Side-chain chemistry of a minibinder against CBCO1

An arginine projects from a helix of the target, the CBCO1 protein from Archelosauria, offering a binder a positive charge, hydrogen-bond donors and a long stem to pack against. Every structure and binding outcome here is a prediction from a modelled interface, not a measurement.

Target sequence: KLEEFLNFRQVKTSLKEAVLLDYYGSGFWWAKERDFTHLQLSGFMAVLNFVLENISTKHMTLEDNIKELGRAMAGIGESHSEKSGGLDFFSVDQAKAIISYLKSSLFQHYKLYEYLFHSPREELVIGIDVSNLYE

Starting binder sequence: MSKKKEDEDELDKFWSTPVGKILRKVLIEVQENDDFGPIAELRQLMREAKEQGNPIKYKILKKMLKEVKQ

The predicted pose of the binder on its target:
Amino acid sequence: KLEEFLNFRQVKTSLKEAVLLDYYGSGFWWAKERDFTHLQLSGFMAVLNFVLENISTKHMTLEDNIKELGRAMAGIGESHSEKSGGLDFFSVDQAKAIISYLKSSLFQHYKLYEYLFHSPREELVIGIDVSNLYE
Amino acid sequence: MSKKKEDEDELDKFWSTPVGKILRKVLIEVQENDDFGPIAELRQLMREAKEQGNPIKYKILKKMLKEVKQ
């Protein structure tokens, strides 16, 4: 039974993967509590991925990453936007909430994420008790 | 002719919008708030994870704290 398997196993994963799971999982539940539509939820998760990959893959500075987020959010709240980043389905209030969430979840801790993804270490392993995921 | 210049002009217009003003404020606030050391930052995050009842996040942060202290 899957329940028994998970209850008896502590999942060993890299610190990177554990941080990624926490980042996306926390964002998912934050968005669910905001009553986003399915389209808005998908867009929000895409934004989370976009700004994180700008650090992990593209090595962007904080300022550059915020500029790219601004390009993606351009047009929100404008009825005759000539250029849109494709996130027009958010309201202005929703966009402000997303930005505030990203401040506390990622931008305020930018150096820690840079350290995590760009540190010259082979593998850091953390044990996670998966039984906690079903509480 | 430059796409980079056009993109920066569009971004300049964005900073004047309600969404853009909040995003620029966040950039400024984060840059001004970088005087905390990584140990103090991790301890604050650990307190928050404990208050939220998030033991997985707490363990992750504790591991990061040990790595930074080395």
């Amino acid at each position: 039974k899957l329940e028994e398997f998970l209850n008896f196993r502590q999942v060993k994963t890299s610190l990177k993967e554990a941080v990624l799971l926490d980042y996306y999982g926390s964002g998912f539940w934050w968005a669910k509590e905001r009553d986003f539509t399915h389209l808005q939820l998908s867009g929000f998760m895409a934004v989370l991925n976009f700004v994180l990959e700008n650090i992990s893959t593209k090595h962007m500075t904080l300022e550059d990453n915020i500029k790219e987020l601004g390009r993606a959010m351009a047009g929100i709240g404008e009825s005759h936007s000539e250029k849109s980043g494709g996130l027009d389905f958010f309201s202005v209030d929703q966009a402000k909430a997303i930005i505030s969430y990203l401040k506390s979840s990622l931008f305020q801790h930018y150096k820690l994420y840079e350290y995590l993804f760009h540190s010259p270490r082979e593998e850091l392993v953390i044990g996670i008790d998966v039984s906690n995921l079903y509480e | 002719m430059s796409k980079k210049k056009e993109d920066e002009d569009e971004l300049d217009k964005f900073w004047s919008t309600p969404v853009g003003k909040i995003l620029r404020k966040v950039l400024i606030e984060v840059q001004e708030n970088d005087d905390f050391g990584p140990i103090a930052e991790l301890r604050q995050l650990m307190r928050e994870a404990k208050e939220q009842g998030n033991p997985i996040k707490y363990k992750i942060l504790k591991k990061m704290l040990k790595e930074v202290k080395q």

The 70-residue binder has an N-terminal loop and four helices. Each design mutates the template, meaning the best binder so far.

Should Q44L in helix 3 and M64K in helix 4 be adopted, the target is predicted to be held more weakly. The leucine reaches target H109, while the lysine keeps target L15, adds Y115 and forms a salt bridge with E122. But the binder shifts, and its I56 and I60 lose hydrophobic packing, which may outweigh those gains.

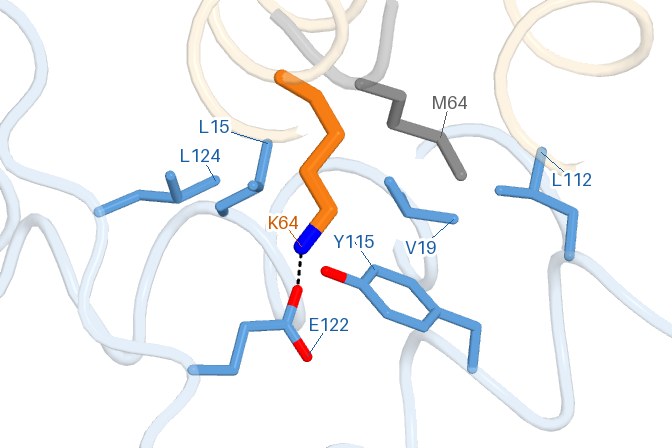
M64K near target L15, Y115 and E122, with the old side chain gray, the new one orange and target residues blue. Dashes in these pictures mark polar contacts in a single prediction; the text goes by what most predictions agree on, which may be fewer bonds.

The predicted effect of S2N in the N-terminal loop and E41S in helix 3 is strongly favorable, and this design becomes the template. Position 2 makes no lasting contact either way. Serine keeps the glutamate's hydrogen bond to target H109 and its packing against H109 and L112. The shorter side chain may let its neighbors settle closer, since binder F36 now meets target Q108 and H109, and binder P38 meets target K111.

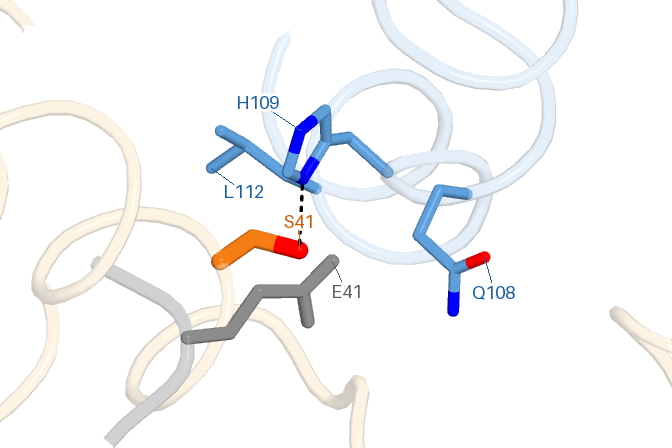
E41S beside target Q108, H109 and L112.

Carrying V26D in helix 2 and L45H in helix 3, the binder is predicted to bind far worse than the template. The valine lies against target I99 and K103, and the leucine against target H109. The mutant cannot be placed reliably, so its contacts are unknown, though burying a carboxylate beside an isoleucine is plausibly costly.

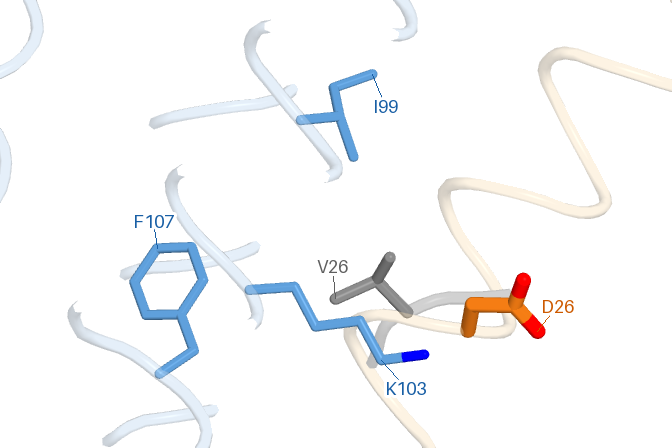
V26D with target I99, K103 and F107.

With L23D in helix 2 and M64Y in helix 4, the target is expected to be held much more weakly. Tyrosine retains the methionine's partners and adds target Y115. Aspartate loses target L69 and puts a charge against I66 and I99, while binder L11 and F14 lose some packing. That charge in a hydrophobic patch is the likelier cause.

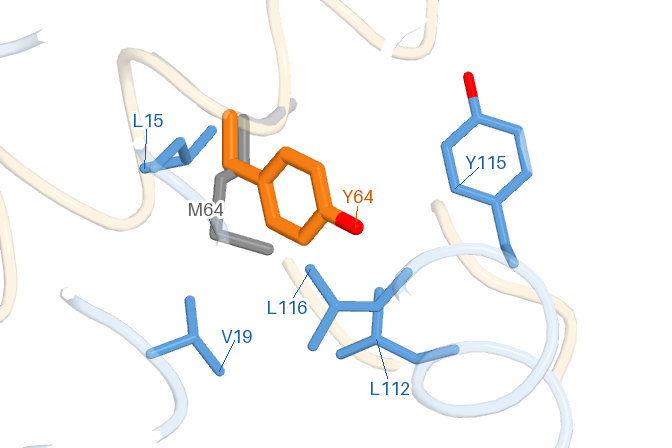
M64Y among target L15, V19, L112, Y115 and L116.

The computed effect of L42F in helix 3 and Q70M at the C-terminus is strongly detrimental. Phenylalanine touches target L112 just as leucine does, and neither terminal residue engages the target steadily. The ring may fit poorly, but the contacts do not explain the loss.

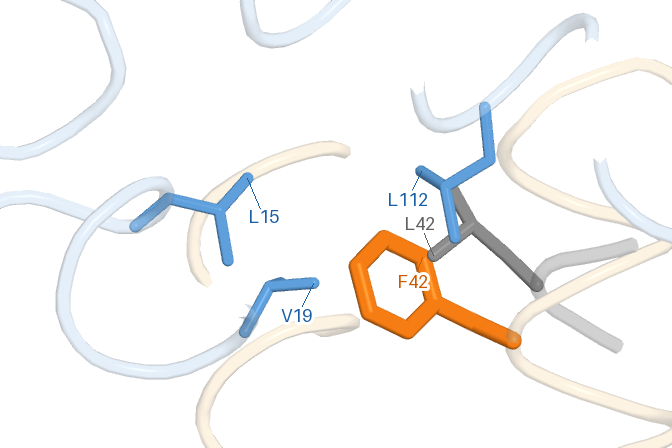
L42F near target L15, V19 and L112.

Carrying L23Y and L27V, both in helix 2, the binder is modelled as binding far worse. Tyrosine keeps the leucine's partners, adds target G70 and hydrogen-bonds to the backbone of target I66. Valine keeps I66 but loses target L62 and E63. Binder V30 also loses target K103 and Q108, suggesting that the bulky ring displaces the helix.

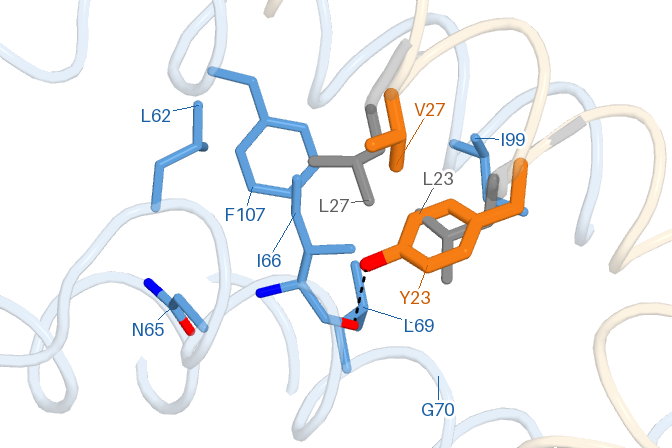
L23Y and L27V with target L62, I66, L69, G70 and I99.

Should P38F and S41T be adopted in helix 3, the predicted hold on the target is much weaker. In the template, the proline rests on target K111 and L112, and the serine hydrogen-bonds to target H109. No dependable pose emerges for the mutant. Both mutations add bulk, perhaps in shapes this spot cannot accommodate.

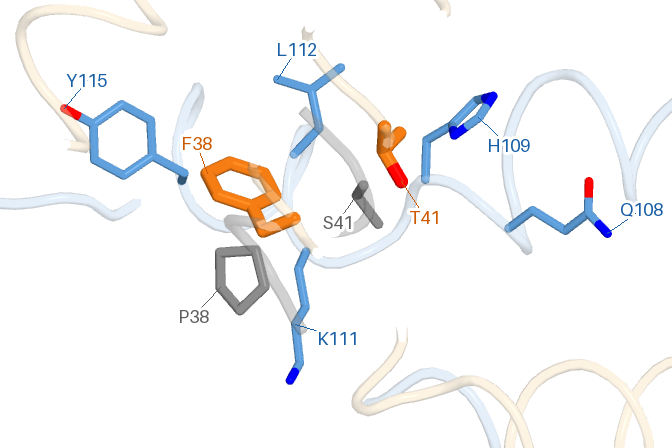
P38F and S41T near target H109, K111 and L112.

The effect of E6K in the N-terminal loop and L45A in helix 3 on predicted binding is very unfavorable. Lysine gives up a faint contact with target K83. Alanine scarcely reaches target H109, and binder F36 loses target Q108 and H109. Thinner packing around the histidine may be responsible, and a new salt bridge from binder D7 to target K83 does not compensate.

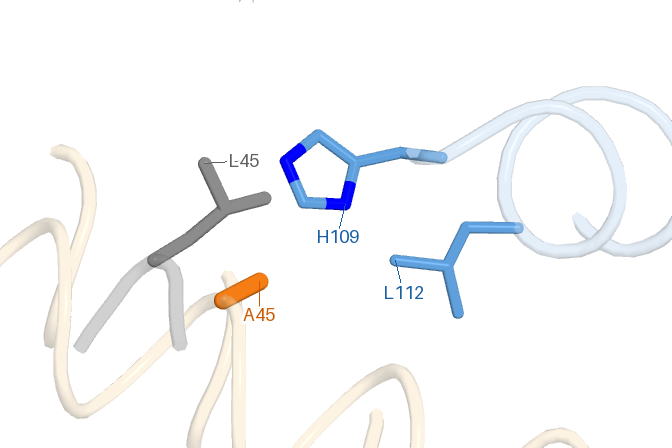
L45A beside target H109 and L112.

Carrying E8Q in helix 1 and V19Q in helix 2, the binder is expected to bind like the template, which is retained. Position 8 loses its salt bridge to target R71, and position 19 keeps target A95 but loses I76 and V92. Other binder residues may cover the gap, as D7 and E10 pick up target I76 and binder P18 picks up target V92.

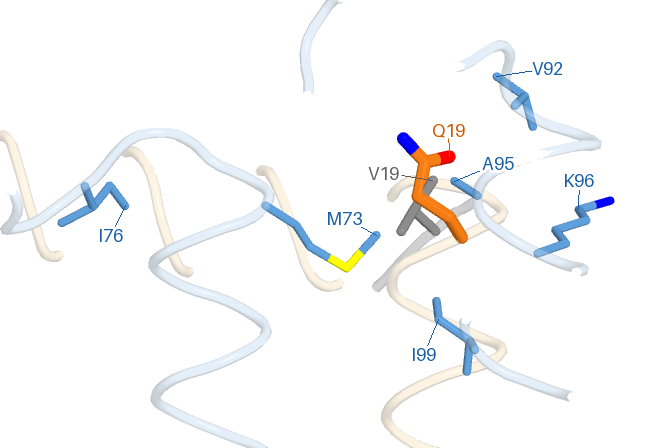
V19Q among target M73, I76, V92 and A95.

With K5N and E6V in the N-terminal loop, the target is predicted to be held more tightly, and both mutations are carried forward. Asparagine brushes target K83, where lysine has no steady partner. Valine trades the glutamate's slight touch on K83 for packing against target A74 and a backbone hydrogen bond to target R71. A small hydrophobic side chain seems to help seat the loop.

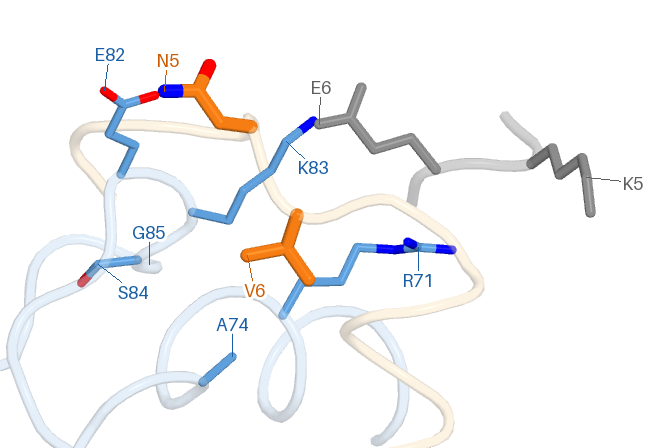
K5N and E6V near target R71, A74 and K83, with the old binder laid onto the new pose.

The modelled effect of K3S in the same loop and L45M in helix 3 is neutral, so neither is kept. Lysine only grazes target G85, whereas serine lies against target R71 and A72, and binder N2 gains a backbone hydrogen bond with G85. Methionine preserves the packing on target H109, apparently standing in for leucine.

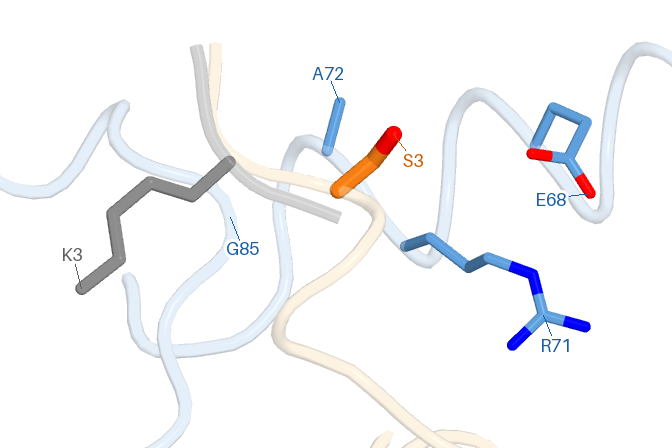
K3S near target R71, A72 and G85, with the old binder laid onto the new pose.

Carrying E8R in helix 1 and Q70F at the C-terminus, the binder is predicted to bind far worse. The salt bridge to target R71 disappears, as do a faint terminal contact with target R121 and the packing of binder L11 on target G70. Since the design with glutamine at position 8 tolerates losing the bridge, repulsion between arginines may add to the cost, though the phenylalanine could contribute.

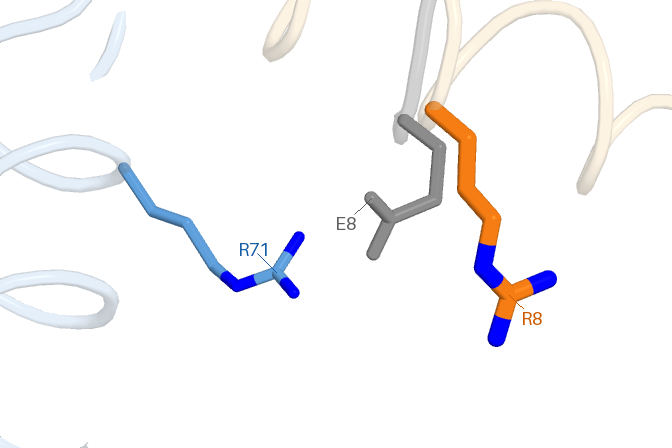
E8R beside target R71.

Should L27G in helix 2 and K59N in helix 4 be adopted, the target is expected to be held about equally tightly, and the template stands. Position 59 has no steady partner before or after. Glycine surrenders most of the leucine's packing on target L62, E63 and I66, a tolerance the contacts do not explain. It hints that L23Y, more than L27V, accounts for that pair's loss.

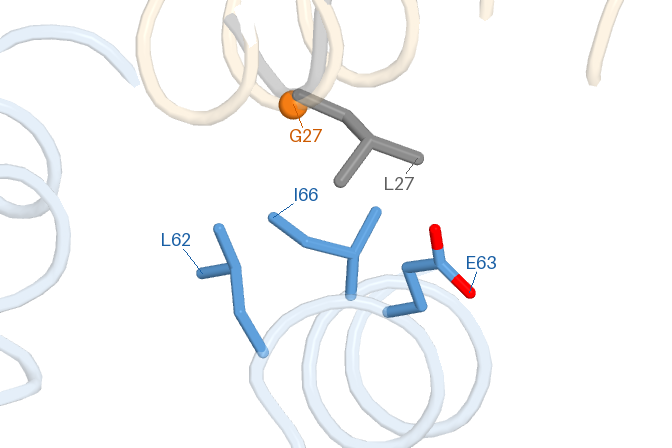
L27G with target L62, E63 and I66.

The predicted effect of V6E in the N-terminal loop and K57L in helix 4 is detrimental. Restoring glutamate removes the packing on target A74 and the backbone hydrogen bond to target R71. Leucine still touches target D22 but cannot pair with its charge as lysine does. Either loss could explain the result.

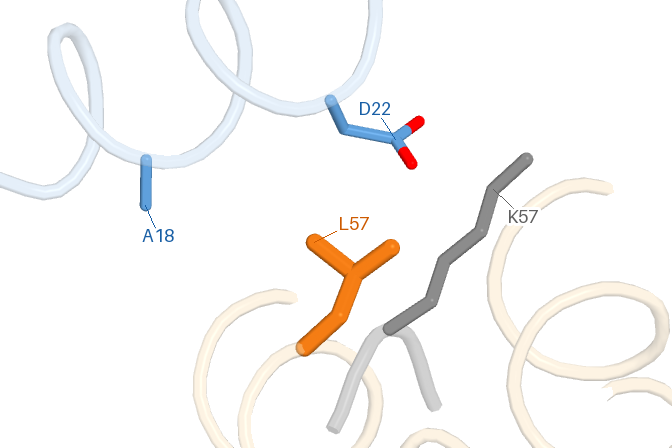
K57L near target A18 and D22.

Carrying M1L at the N-terminus and E8D in helix 1, the binder is computed to bind like the template, and neither mutation is kept. Leucine occupies the methionine's hydrophobic patch of target V47, F50 and L87, exchanging A72 for A46. Aspartate maintains the salt bridge to target R71. Both appear to conserve the relevant chemistry.

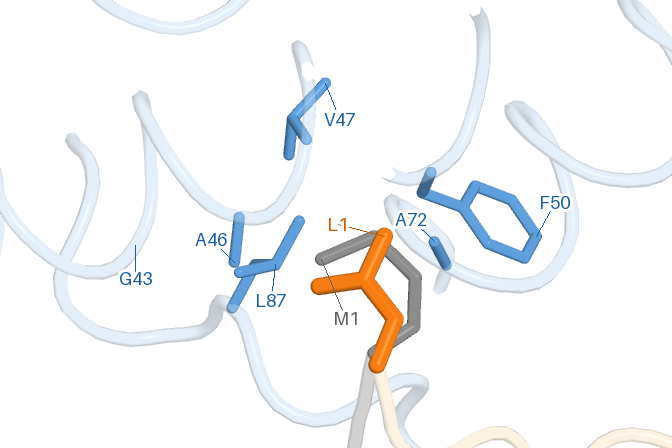
M1L among target A46, V47, F50, A72 and L87.

With K3R in the N-terminal loop and E8V in helix 1, the predicted hold on the target is weaker. Arginine loses the lysine's light touch on target G85, and valine forfeits the salt bridge to target R71. Valine is also a poorer helix former than glutamine, which might explain why losing the bridge appears costlier here.

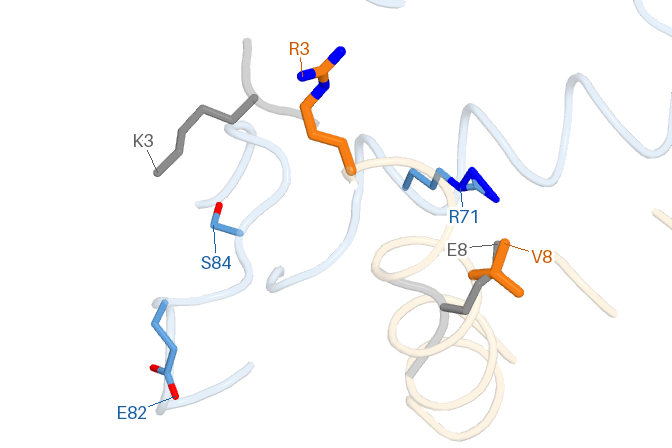
K3R and E8V near target R71, E82 and S84.

The computed effect of I56V and E67L, both in helix 4, is neutral, leaving the template unchanged. Valine finds target N132, where isoleucine has no steady partner in this template. Leucine exchanges a backbone hydrogen bond to target R121 for packing on target L124, and binder D34 gains a salt bridge with target K111. The gains and the loss may cancel.

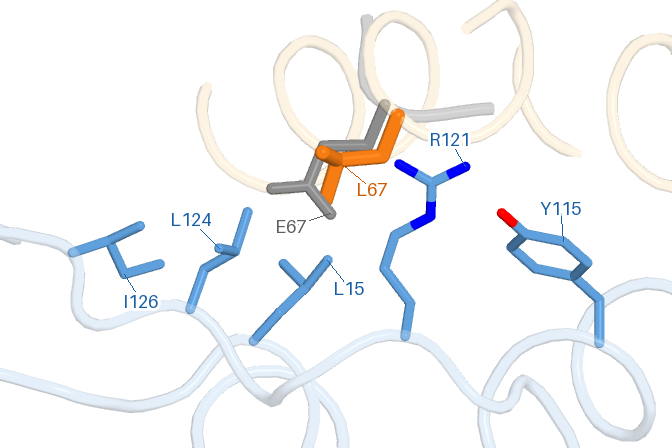
E67L with target L15, R121 and L124.

Carrying K3T in the N-terminal loop and E67M in helix 4, the binder is predicted to bind better and becomes the template. Threonine replaces a glancing contact on target G85 with packing on R71 and A72, while binder N2 and N5 gain hydrogen bonds to the target backbone at G85 and E82. Methionine gives up the bond to target R121 and lies against L15 and E123. Serine at position 3 makes similar contacts in a neutral design, so the methionine may matter, but neither mutation is tested alone.

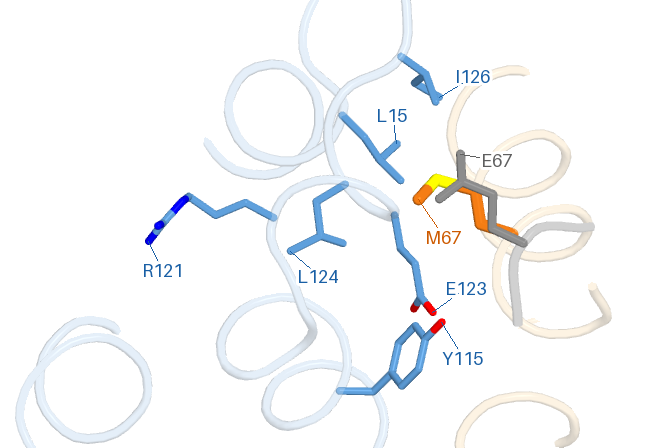
E67M beside target L15, R121 and E123.

Should V6I in the N-terminal loop and E8D in helix 1 be adopted, the target is expected to be held about as tightly, so neither is kept. Isoleucine retains the valine's contacts and adds target K83, and aspartate still pairs with target R71. Binder N5 loses target E82 and K83, so the larger side chain may merely redistribute contacts.

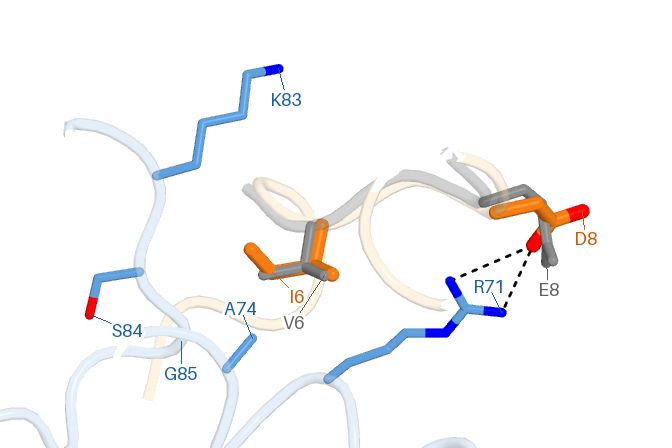
V6I and E8D near target R71, A74, K83 and S84.

The best design overall carries S2N, K3T, K5N, E6V, E41S and E67M. Its interface is modelled with confidence, and it is predicted to bind far better than the starting binder.

Final binder sequence: MNTKNVDEDELDKFWSTPVGKILRKVLIEVQENDDFGPIASLRQLMREAKEQGNPIKYKILKKMLKMVKQ

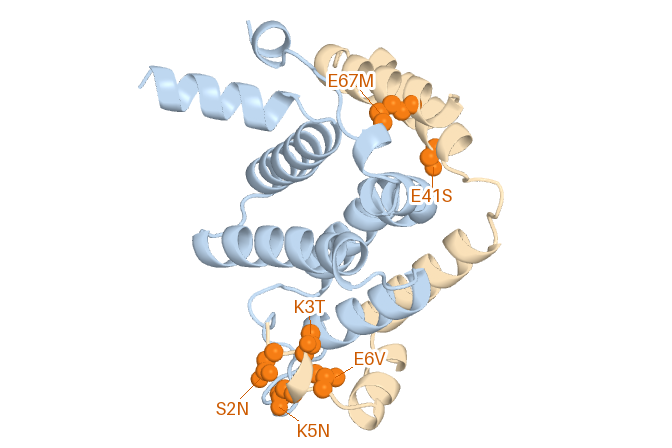
The whole final complex, with the target pale blue, the binder pale orange and side chains that differ from the start as orange spheres.

The predictions favor an N-terminal loop lying close along target R71 and the target loop from E82 to L87, although paired mutations make each single-position preference an inference. In the binder, this means methionine or leucine at position 1, a small side chain such as threonine at 3, asparagine at 5, and valine or isoleucine at 6. Either acidic residue at binder position 8 pairs with target R71. Glutamine is tolerated there, while designs with arginine or valine fare worse.

Along binder helix 2, the predictions favor aliphatic L23 and V26 against the hydrophobic surface around target I99, with more freedom at binder positions 19 and 27. Around target H109 and L112, they favor the binder's compact P38, hydrogen-bonding S41, L42, and leucine or methionine at 45. In binder helix 4, they favor methionines at 64 and 67 against target L15, and lysine at 57 opposite target D22. The binder changes they most clearly discourage are negative charge at 23 or 26, aromatic bulk at 23, 38 or 42, and alanine or histidine at 45.